Student: What surface does this nanobody cover on its target, a peptidase from Actinomycetes?

The target sequence, possibly a single domain: MIDSRQRLFLGSAGLGALPGWMSALPDVPRRAVLVPTAANPLADAPFVLRAVEVLESAGSRVGVLDLECARATQVERALREAELVFVTGGYAMFLLEHVRRTGFDQIVSDAVRGGSLSYAGISAGAALAGPDLEHLRDADDPGTVASSRGLGLVPFVVLAHRDRGRAARHDRLAAEHGDPSRFVSLSDDQAVAVTGTAWELLSSP

The starting nanobody: DVQLQESGGGLVQAGGSLRLSCAASGSISSFYLVGWWRQAPGKEREFVARINSRGSIILADSVKGRFTISIDSAENTLALQMNRLKPEDTAVYYCFALRYGLYWGQGTQVTVSS

Backbone model:
């Protein structure tokens, strides 16, 4: 009797709640895989190394899985060996292109739903867990995708960086969609923790 | 596992220069990130500089214009050229690399006298 046993941490920017969330998992993850792919086209992405530091301070040995350069067999092995996957922010369509090309989407979705892998994501990485990333398409995003469909692990799309002048846009998207629960707008000091189908808002500075 | 070993530290007068080097047991160009951190007595570790797998360089604001980071692929070394040194640059300098884990060297002491 197994339904979704999934555990997700979906944040805007701050990682302050990440160690506490990791310690509350059924088993504290000892091996984490960091996916920095969304950040590869950025010239300045200090949050990648900061994520490694936070994960290691919380007890995980972190390995990099860069989907831009990975083959499908490397992705399969890395995710089978991992207890936590952390997906950084950056360009959402660039991330999604490589998520699709490598089969990351199918492997992660199955493992997270089954409870063998926990998922953490920030910004684009948080939105990836949702149903569709179309609203995260930036004009300078180098990614090319046929479909903007996300992993579908949660029924909502995280809209990050609300407090960076995006509040009006986030509210407009929710109003135009007709279902206000479709979007979860987060300020940079916020995250949601997901257990199965339930979620709660966390302060994550 | 990756082994990193720093060299080139020492005592130098303010305004002087030093060049640190980091030798690696694996190919330096294969890492996602390589760079330098430093730790002054009684303080937390502080980022100095890094090169990513695309060759993009980031320097901390406190060292921009004075420090240069580079990779010599033929010698398989990471270098940090430190010019116009100040007493506040005094620290143990650590080489780091990220790929299948975060690896640190043992550190090399840099002391800048006024």
């Amino acid at each position: 009797m197994i339904d979704s046993r999934q555990r997700l941490f979906l944040g805007s920017a701050g990682l302050g709640a990440l160690p506490g969330w990791m310690s509350a998992l059924p088993d504290v993850p000892r091996r984490a895989v960091l996916v920095p792919t969304a950040a590869n086209p950025l010239a300045d992405a200090p949050f990648v190394l900061r994520a490694v530091e936070v994960l290691e301070s919380a007890g995980s040995r972190v390995g990099v899985l860069d989907l831009e350069c990975a083959r499908a067999t490397q992705v399969e092995r890395a995710l089978r060996e991992a207890e936590l996957v952390f997906v950084t922010g950056g360009y959402a369509m660039f991330l999604l292109e490589h998520v699709r090309r490598t089969g990351f989407d199918q492997i992660v979705s199955d493992a997270v739903r089954g409870g063998s892998l926990s998922y953490a994501g920030i910004s684009a990485g948080a939105a990836l867990a949702g149903p569709d990333l179309e609203h995260l398409r930036d004009a300078d995003d180098p990614g090319t995708v046929a479909s903007s469909r996300g992993l579908g692990l949660v029924p909502f799309v995280v809209l990050a960086h609300r407090d960076r002048g995006r509040a009006a846009r986030h509210d407009r998207l929710a109003a135009e969609h007709g279902d206000p629960s479709r979007f979860v707008s987060l300020s940079d000091d916020q995250a949601v923790a997901v257990t199965g189908t339930a979620w709660e808002l966390l302060s994550s500075p | 596992d990756v082994q990193l070993q720093e060299s080139g530290g020492g005592l130098v007068q303010a305004g002087g220069s030093l060049r640190l080097s980091c030798a690696a047991s694996g190919s330096i160009s294969s890492f996602y990130l390589v760079g330098w951190w430093r730790q002054a007595p009684g303080k937390e570790r502080e980022f100095v500089a890094r090169i990513n797998s695309r060759g993009s360089i980031i320097l901390a604001d406190s060292v921009k214009g004075r420090f240069t980071i580079s990779i010599d692929s033929a010698e398989n070394t990471l270098a940090l050229q430190m010019n116009r040194l100040k007493p506040e640059d005094t620290a143990v300098y650590y080489c780091f690399a990220l790929r299948y884990g975060l690896y640190w060297g043992q550190g090399t002491q840099v002391t800048v006298s006024s």

Tutor: It covers a helical face bearing the target's Val48, Leu49 and Val52, a strand from Val62 to Val64, and loops carrying Pro36, Asn40, Asp44, Asp66 and Glu68. Hydrophobic side chains lie alongside acidic ones and accessible backbone. Numbering is sequential along each chain, not an antibody scheme. All structures and binding changes here come from a model's predictions, not from measurement.

Student: What happens when the binder's Tyr32, in CDR1, goes to Leu?

Tutor: Predicted affinity is lower. Tyr32 rests against the target's Pro36 and Val64 and hydrogen-bonds to Asn40. Leucine has neither the ring nor the hydroxyl, which may explain why the model cannot place this variant reliably. The starting design remains the running best.

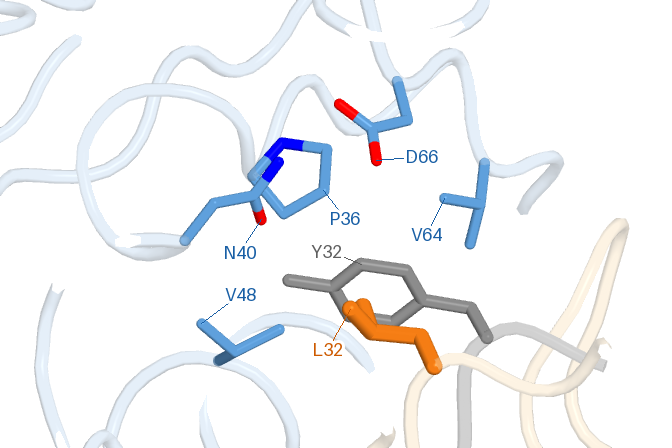
Tyr32 to Leu near the target's Pro36, Asn40 and Val64, with the old side chain gray, the new one orange and target residues blue. Dashes in these pictures mark polar contacts in a single prediction; the description keeps to bonds found in a majority of the models.

Student: What about Phe96 to Tyr, Tyr100 to Phe and Leu102 to Ile together, all in CDR3?

Tutor: The calculation disfavors them. In the running best, Phe96 meets the target's Leu49, Leu102 lies against Glu56, and Tyr100 only grazes the strand. Conservative as these mutations look, the variant's position is uncertain, and none can be singled out.

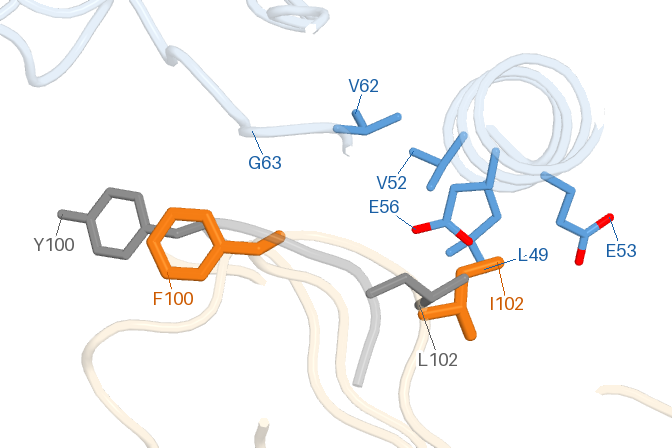
Leu102 to Ile and Tyr100 to Phe, with the target's Leu49, Glu56, Val62 and Gly63.

Student: And Leu98 to Ile alone, in the same loop?

Tutor: The predicted effect is negative. Leu98 nestles against the target's Val52 and Val64. Isoleucine is just as hydrophobic but branches nearer the backbone, so shape probably matters here, although there is no dependable structure to confirm it.

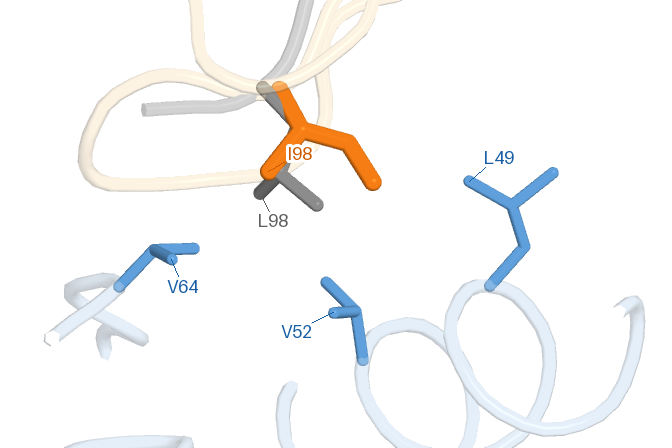
Leu98 to Ile beside the target's Leu49, Val52 and Val64.

Student: Suppose Tyr100 goes to Glu.

Tutor: Predicted affinity is essentially unchanged, and the running best stays. Glutamate, like tyrosine, only brushes the target around Val62 and Gly63. The binder's Tyr103 loses its hydrogen bond to the target's Arg61 at no apparent net cost. Position 100 seems peripheral enough to tolerate very different chemistry.

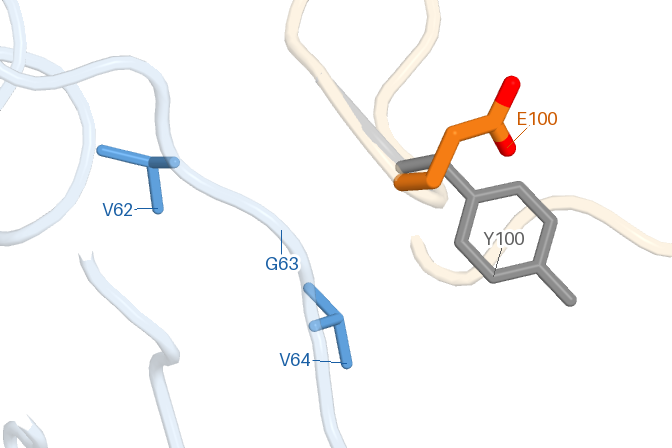
Tyr100 to Glu alongside the target's Val62, Gly63 and Val64.

Student: How do Tyr32 to Thr, Phe96 to Leu and Arg99 to Lys fare?

Tutor: They are disfavored by the calculation, and no clear binding arrangement emerges. Arg99 in CDR3 bonds backbone to backbone with the target's Val64, which lysine could also do in principle. Losing the rings that meet the target's Pro36 and Leu49 is a likelier cause, but that is an inference.

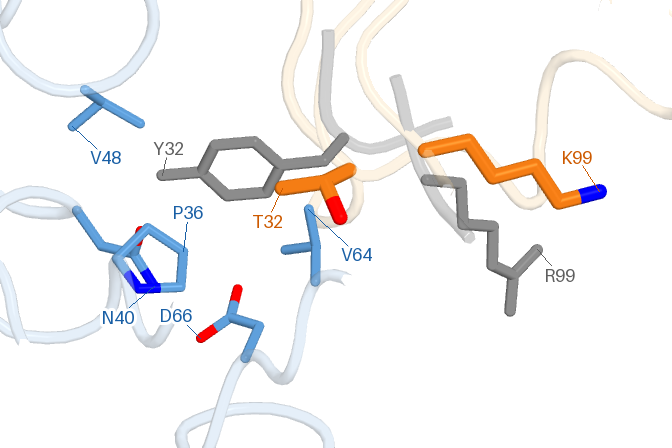
Tyr32 to Thr and Arg99 to Lys, with the target's Pro36, Asn40 and Val64.

Student: What of Leu33 to Arg in CDR1, with Phe96 to Thr and Tyr100 to His?

Tutor: This combination lowers predicted affinity. Leu33 and Phe96 both press on the target's Leu49, while Tyr100 hardly reaches the surface. A charged side chain and a small polar one would plausibly cover that leucine poorly, though the new contacts cannot be reliably modelled.

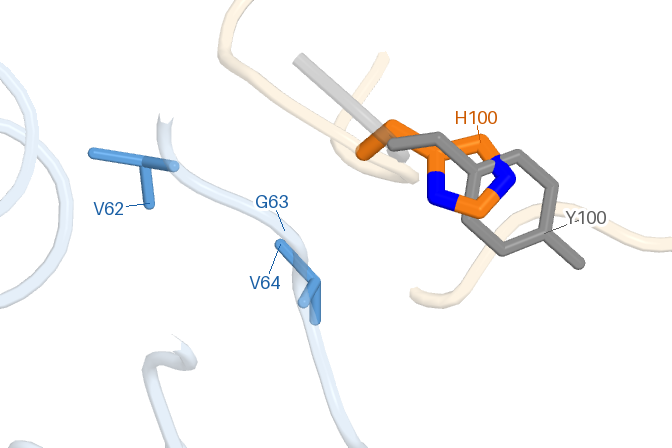
Tyr100 to His near the target's Val62, Gly63 and Val64.

Student: And Tyr32 to Ile, Ser56 to Asn in CDR2, and Leu98 to Tyr?

Tutor: Their predicted effect is negative, so the start is still the running best. Ser56 hydrogen-bonds to the backbone of the target's Ala43, and asparagine has a different reach. The variant also removes Tyr32's hydroxyl and puts a bulky ring where Leu98 fits against the target's valines. With its placement unresolved, any of these could be responsible.

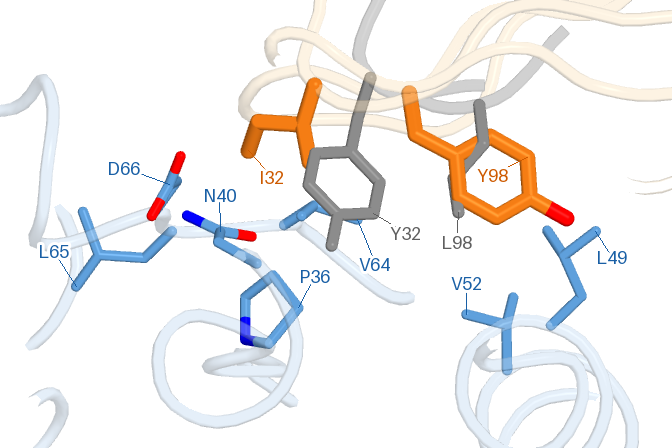
Tyr32 to Ile and Leu98 to Tyr, with the target's Pro36, Asn40, Val52 and Val64.

Student: What does Ile58 to Val do in CDR2?

Tutor: Predicted affinity is higher, and this becomes the running best. Valine, one carbon smaller, lies against the target's Asp44 just as isoleucine does. Meanwhile the binder's Arg54 loses a hydrogen bond to the backbone of the target's Asn40, so the contacts do not explain the gain.

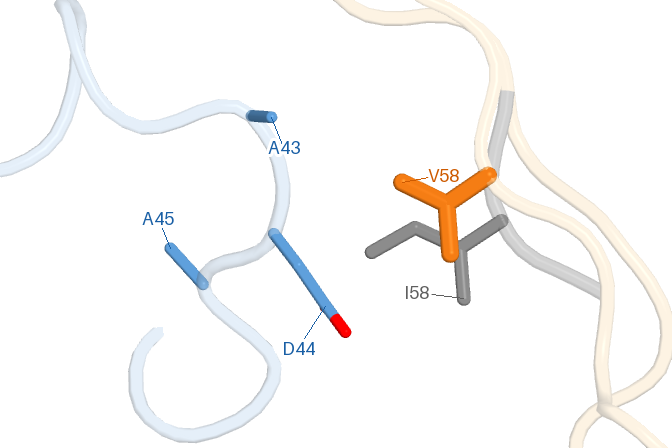
Ile58 to Val beside the target's Ala43, Asp44 and Ala45.

Student: With Val58 in place, what about Gly101 to Asp in CDR3?

Tutor: The calculation strongly disfavors it. Gly101 makes a main-chain hydrogen bond with the target's Val62. Glycine permits close approach and backbone angles that other residues find difficult. Aspartate may spoil that fit or bring its charge too near the target's Glu56, but the model finds no convincing complex to check.

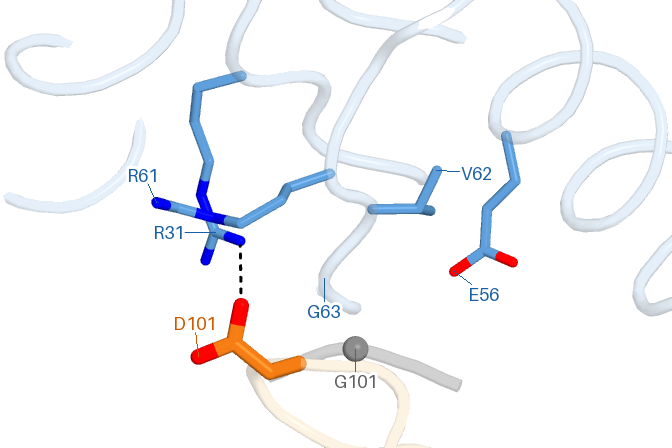
Gly101 to Asp near the target's Glu56, Arg61 and Val62.

Student: And Asn52 to His, in CDR2?

Tutor: Predicted affinity is much higher. The binder's Asn52 has no consistent contact, whereas histidine both hydrogen-bonds to the target's Asn40 and packs against it. A flat ring with polar nitrogens can do both jobs against an amide, which probably accounts for the gain. His52 joins Val58 in the running best.

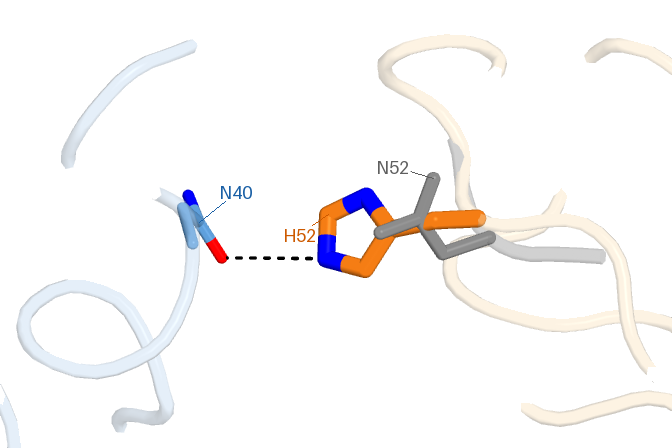
Asn52 to His next to the target's Asn40.

Student: What if His52 goes to Gln, Val58 to His and Phe96 to Leu?

Tutor: The predicted effect is strongly negative. Gln52 gives up the target's Asn40 and merely skims Ala45. Leu96 has no lasting contact where phenylalanine meets the target's Leu49, and the binder's Tyr32 loses a contact it has by now with the target's Asp66. His58 stays against the target's Asp44 and adds a hydrogen bond to Ala43's backbone, but the losses apparently outweigh it.

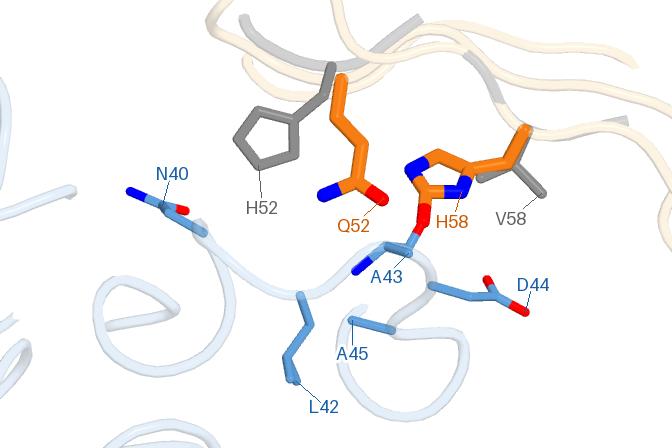
Val58 to His and His52 to Gln, with the target's Asn40, Ala43, Asp44 and Ala45.

Student: How about Leu33 to Tyr, Phe96 to Tyr and Tyr100 to Trp?

Tutor: The calculation favors this variant, and all three mutations enter the running best. Position 33 shifts from the target's Leu49 to Val48, Tyr96 keeps the contact with Leu49, and the binder's Leu102 now reaches Leu49 too. Trp100 remains marginal. Fuller coverage of the hydrophobic helix may be the reason, but no single mutation earns the credit. Tyr96 also appears in an earlier disfavored combination, so its companions evidently matter.

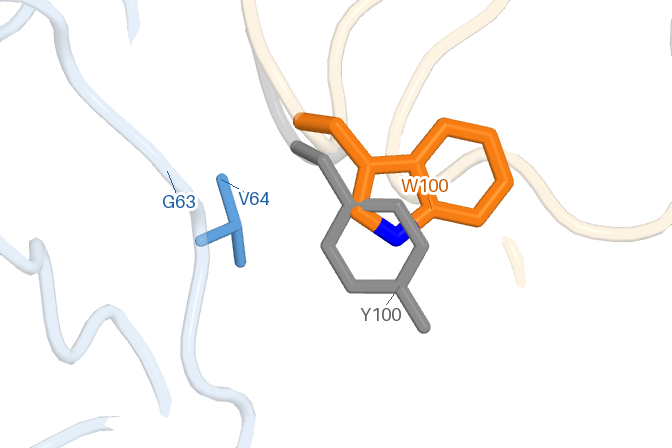
Tyr100 to Trp near the target's Gly63 and Val64.

Student: From there, what do Tyr33 to Ala, His52 to Asn and Val58 to Leu give?

Tutor: Much lower predicted affinity, with no trustworthy placement. Alanine is probably too short to reach the target's Val48, and leucine changes the shape presented to Asp44. Asn52 undoes a mutation strongly favored on its own, so losing histidine's hold on the target's Asn40 is a reasonable suspect.

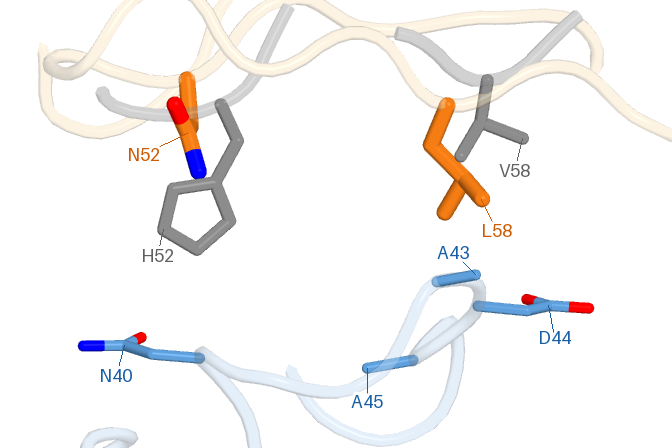
Val58 to Leu and His52 to Asn, with the target's Asn40, Asp44 and Ala45.

Student: And Tyr32 to His, Val58 to Leu and Arg99 to Asn?

Tutor: These are heavily disfavored by the calculation. In the running best, Tyr32 spans the target's Pro36, Val64 and Asp66 while bonding to Asn40, and the shorter histidine may not manage that. The other mutations could disturb the packing on the target's Asp44 or the backbone pairing with Val64. The modelled arrangement is too uncertain to decide.

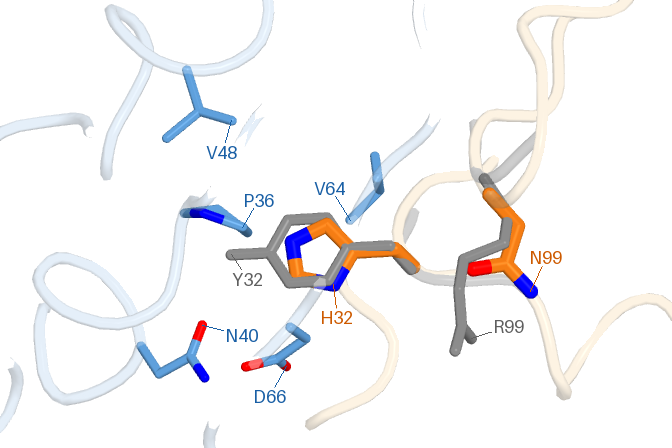
Tyr32 to His and Arg99 to Asn, with the target's Pro36, Asn40, Val64 and Asp66.

Student: What about Tyr33 to Phe, with Arg50 to Lys and Arg54 to Gly in CDR2?

Tutor: Predicted affinity falls sharply, and the model settles on no reliable complex. Arg54 forms a salt bridge with the target's Glu68, packs on Asn40 and, in the running best, again bonds to its backbone. Glycine has no side chain for that work, making it the likeliest cause, though not an isolated one. Phe33 keeps a ring for the target's Val48, and Arg50 has only slight contact to lose.

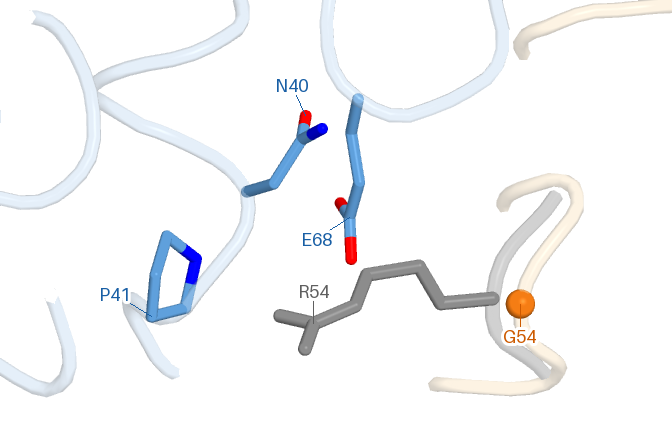
Arg54 to Gly, with the variant laid onto the earlier design's pose, near the target's Asn40, Pro41 and Glu68.

Student: What happens with Ser53 to Glu, in the same loop?

Tutor: The predicted effect is negative. Serine scarcely touches the target's Asp66, while glutamate puts a like charge close to it. The binder's Arg54 also gains packing on the target's Glu68 but loses both its packing and its hydrogen bond at Asn40. Repulsion and that rearrangement may each contribute.

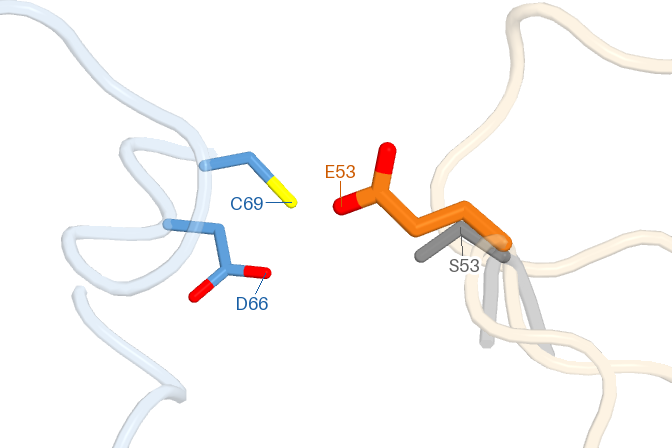
Ser53 to Glu near the target's Asp66 and Cys69.

Student: And Leu102 to Ile by itself?

Tutor: Predicted affinity is lower. Leu102 now sits against the target's Leu49 and Val52. Isoleucine keeps both and adds Glu53, so the contacts offer no clear explanation, though its branching may fit less comfortably. This mutation might also contribute to the earlier disfavored CDR3 combination.

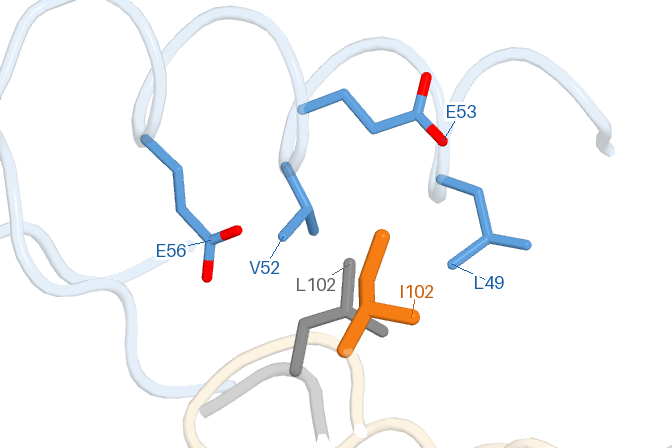
Leu102 to Ile beside the target's Leu49, Val52 and Glu53.

Student: Which design is best overall?

Tutor: The one carrying Leu33 to Tyr, Asn52 to His, Ile58 to Val, Phe96 to Tyr and Tyr100 to Trp. Its predicted affinity is far above the start's, and its interface is confidently modelled.

Its sequence is: DVQLQESGGGLVQAGGSLRLSCAASGSISSFYYVGWWRQAPGKEREFVARIHSRGSIVLADSVKGRFTISIDSAENTLALQMNRLKPEDTAVYYCYALRWGLYWGQGTQVTVSS

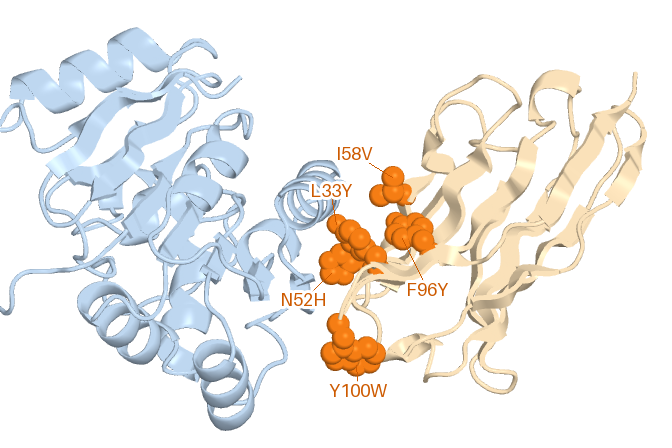
The whole final complex, with the target pale blue, the binder pale orange and side chains that differ from the start as orange spheres.

Student: So what does this target want from a binder?

Tutor: The predictions favor surrounding the target's Asn40 with side chains that both pack and hydrogen-bond: the binder's Tyr32, His52 and Arg54, the last also pairing with the target's Glu68. They favor hydrophobic cover for the target's Val48, Leu49 and Val52, supplied by the binder's Tyr33, Tyr96, Leu98, Leu102 and framework Trp37, although the evidence for those two tyrosines comes from combined mutations.

Along the target's strand, the favored design pairs backbones through the binder's Arg99 and Gly101, while position 100 appears tolerant. Against the target's Asp44, a compact valine at binder position 58 is preferred to isoleucine.

On the binder, the predictions argue against replacing Tyr32 with something smaller, swapping Leu98 or Leu102 for isoleucine, putting aspartate at 101, or placing a negative charge at 53, beside the target's Asp66.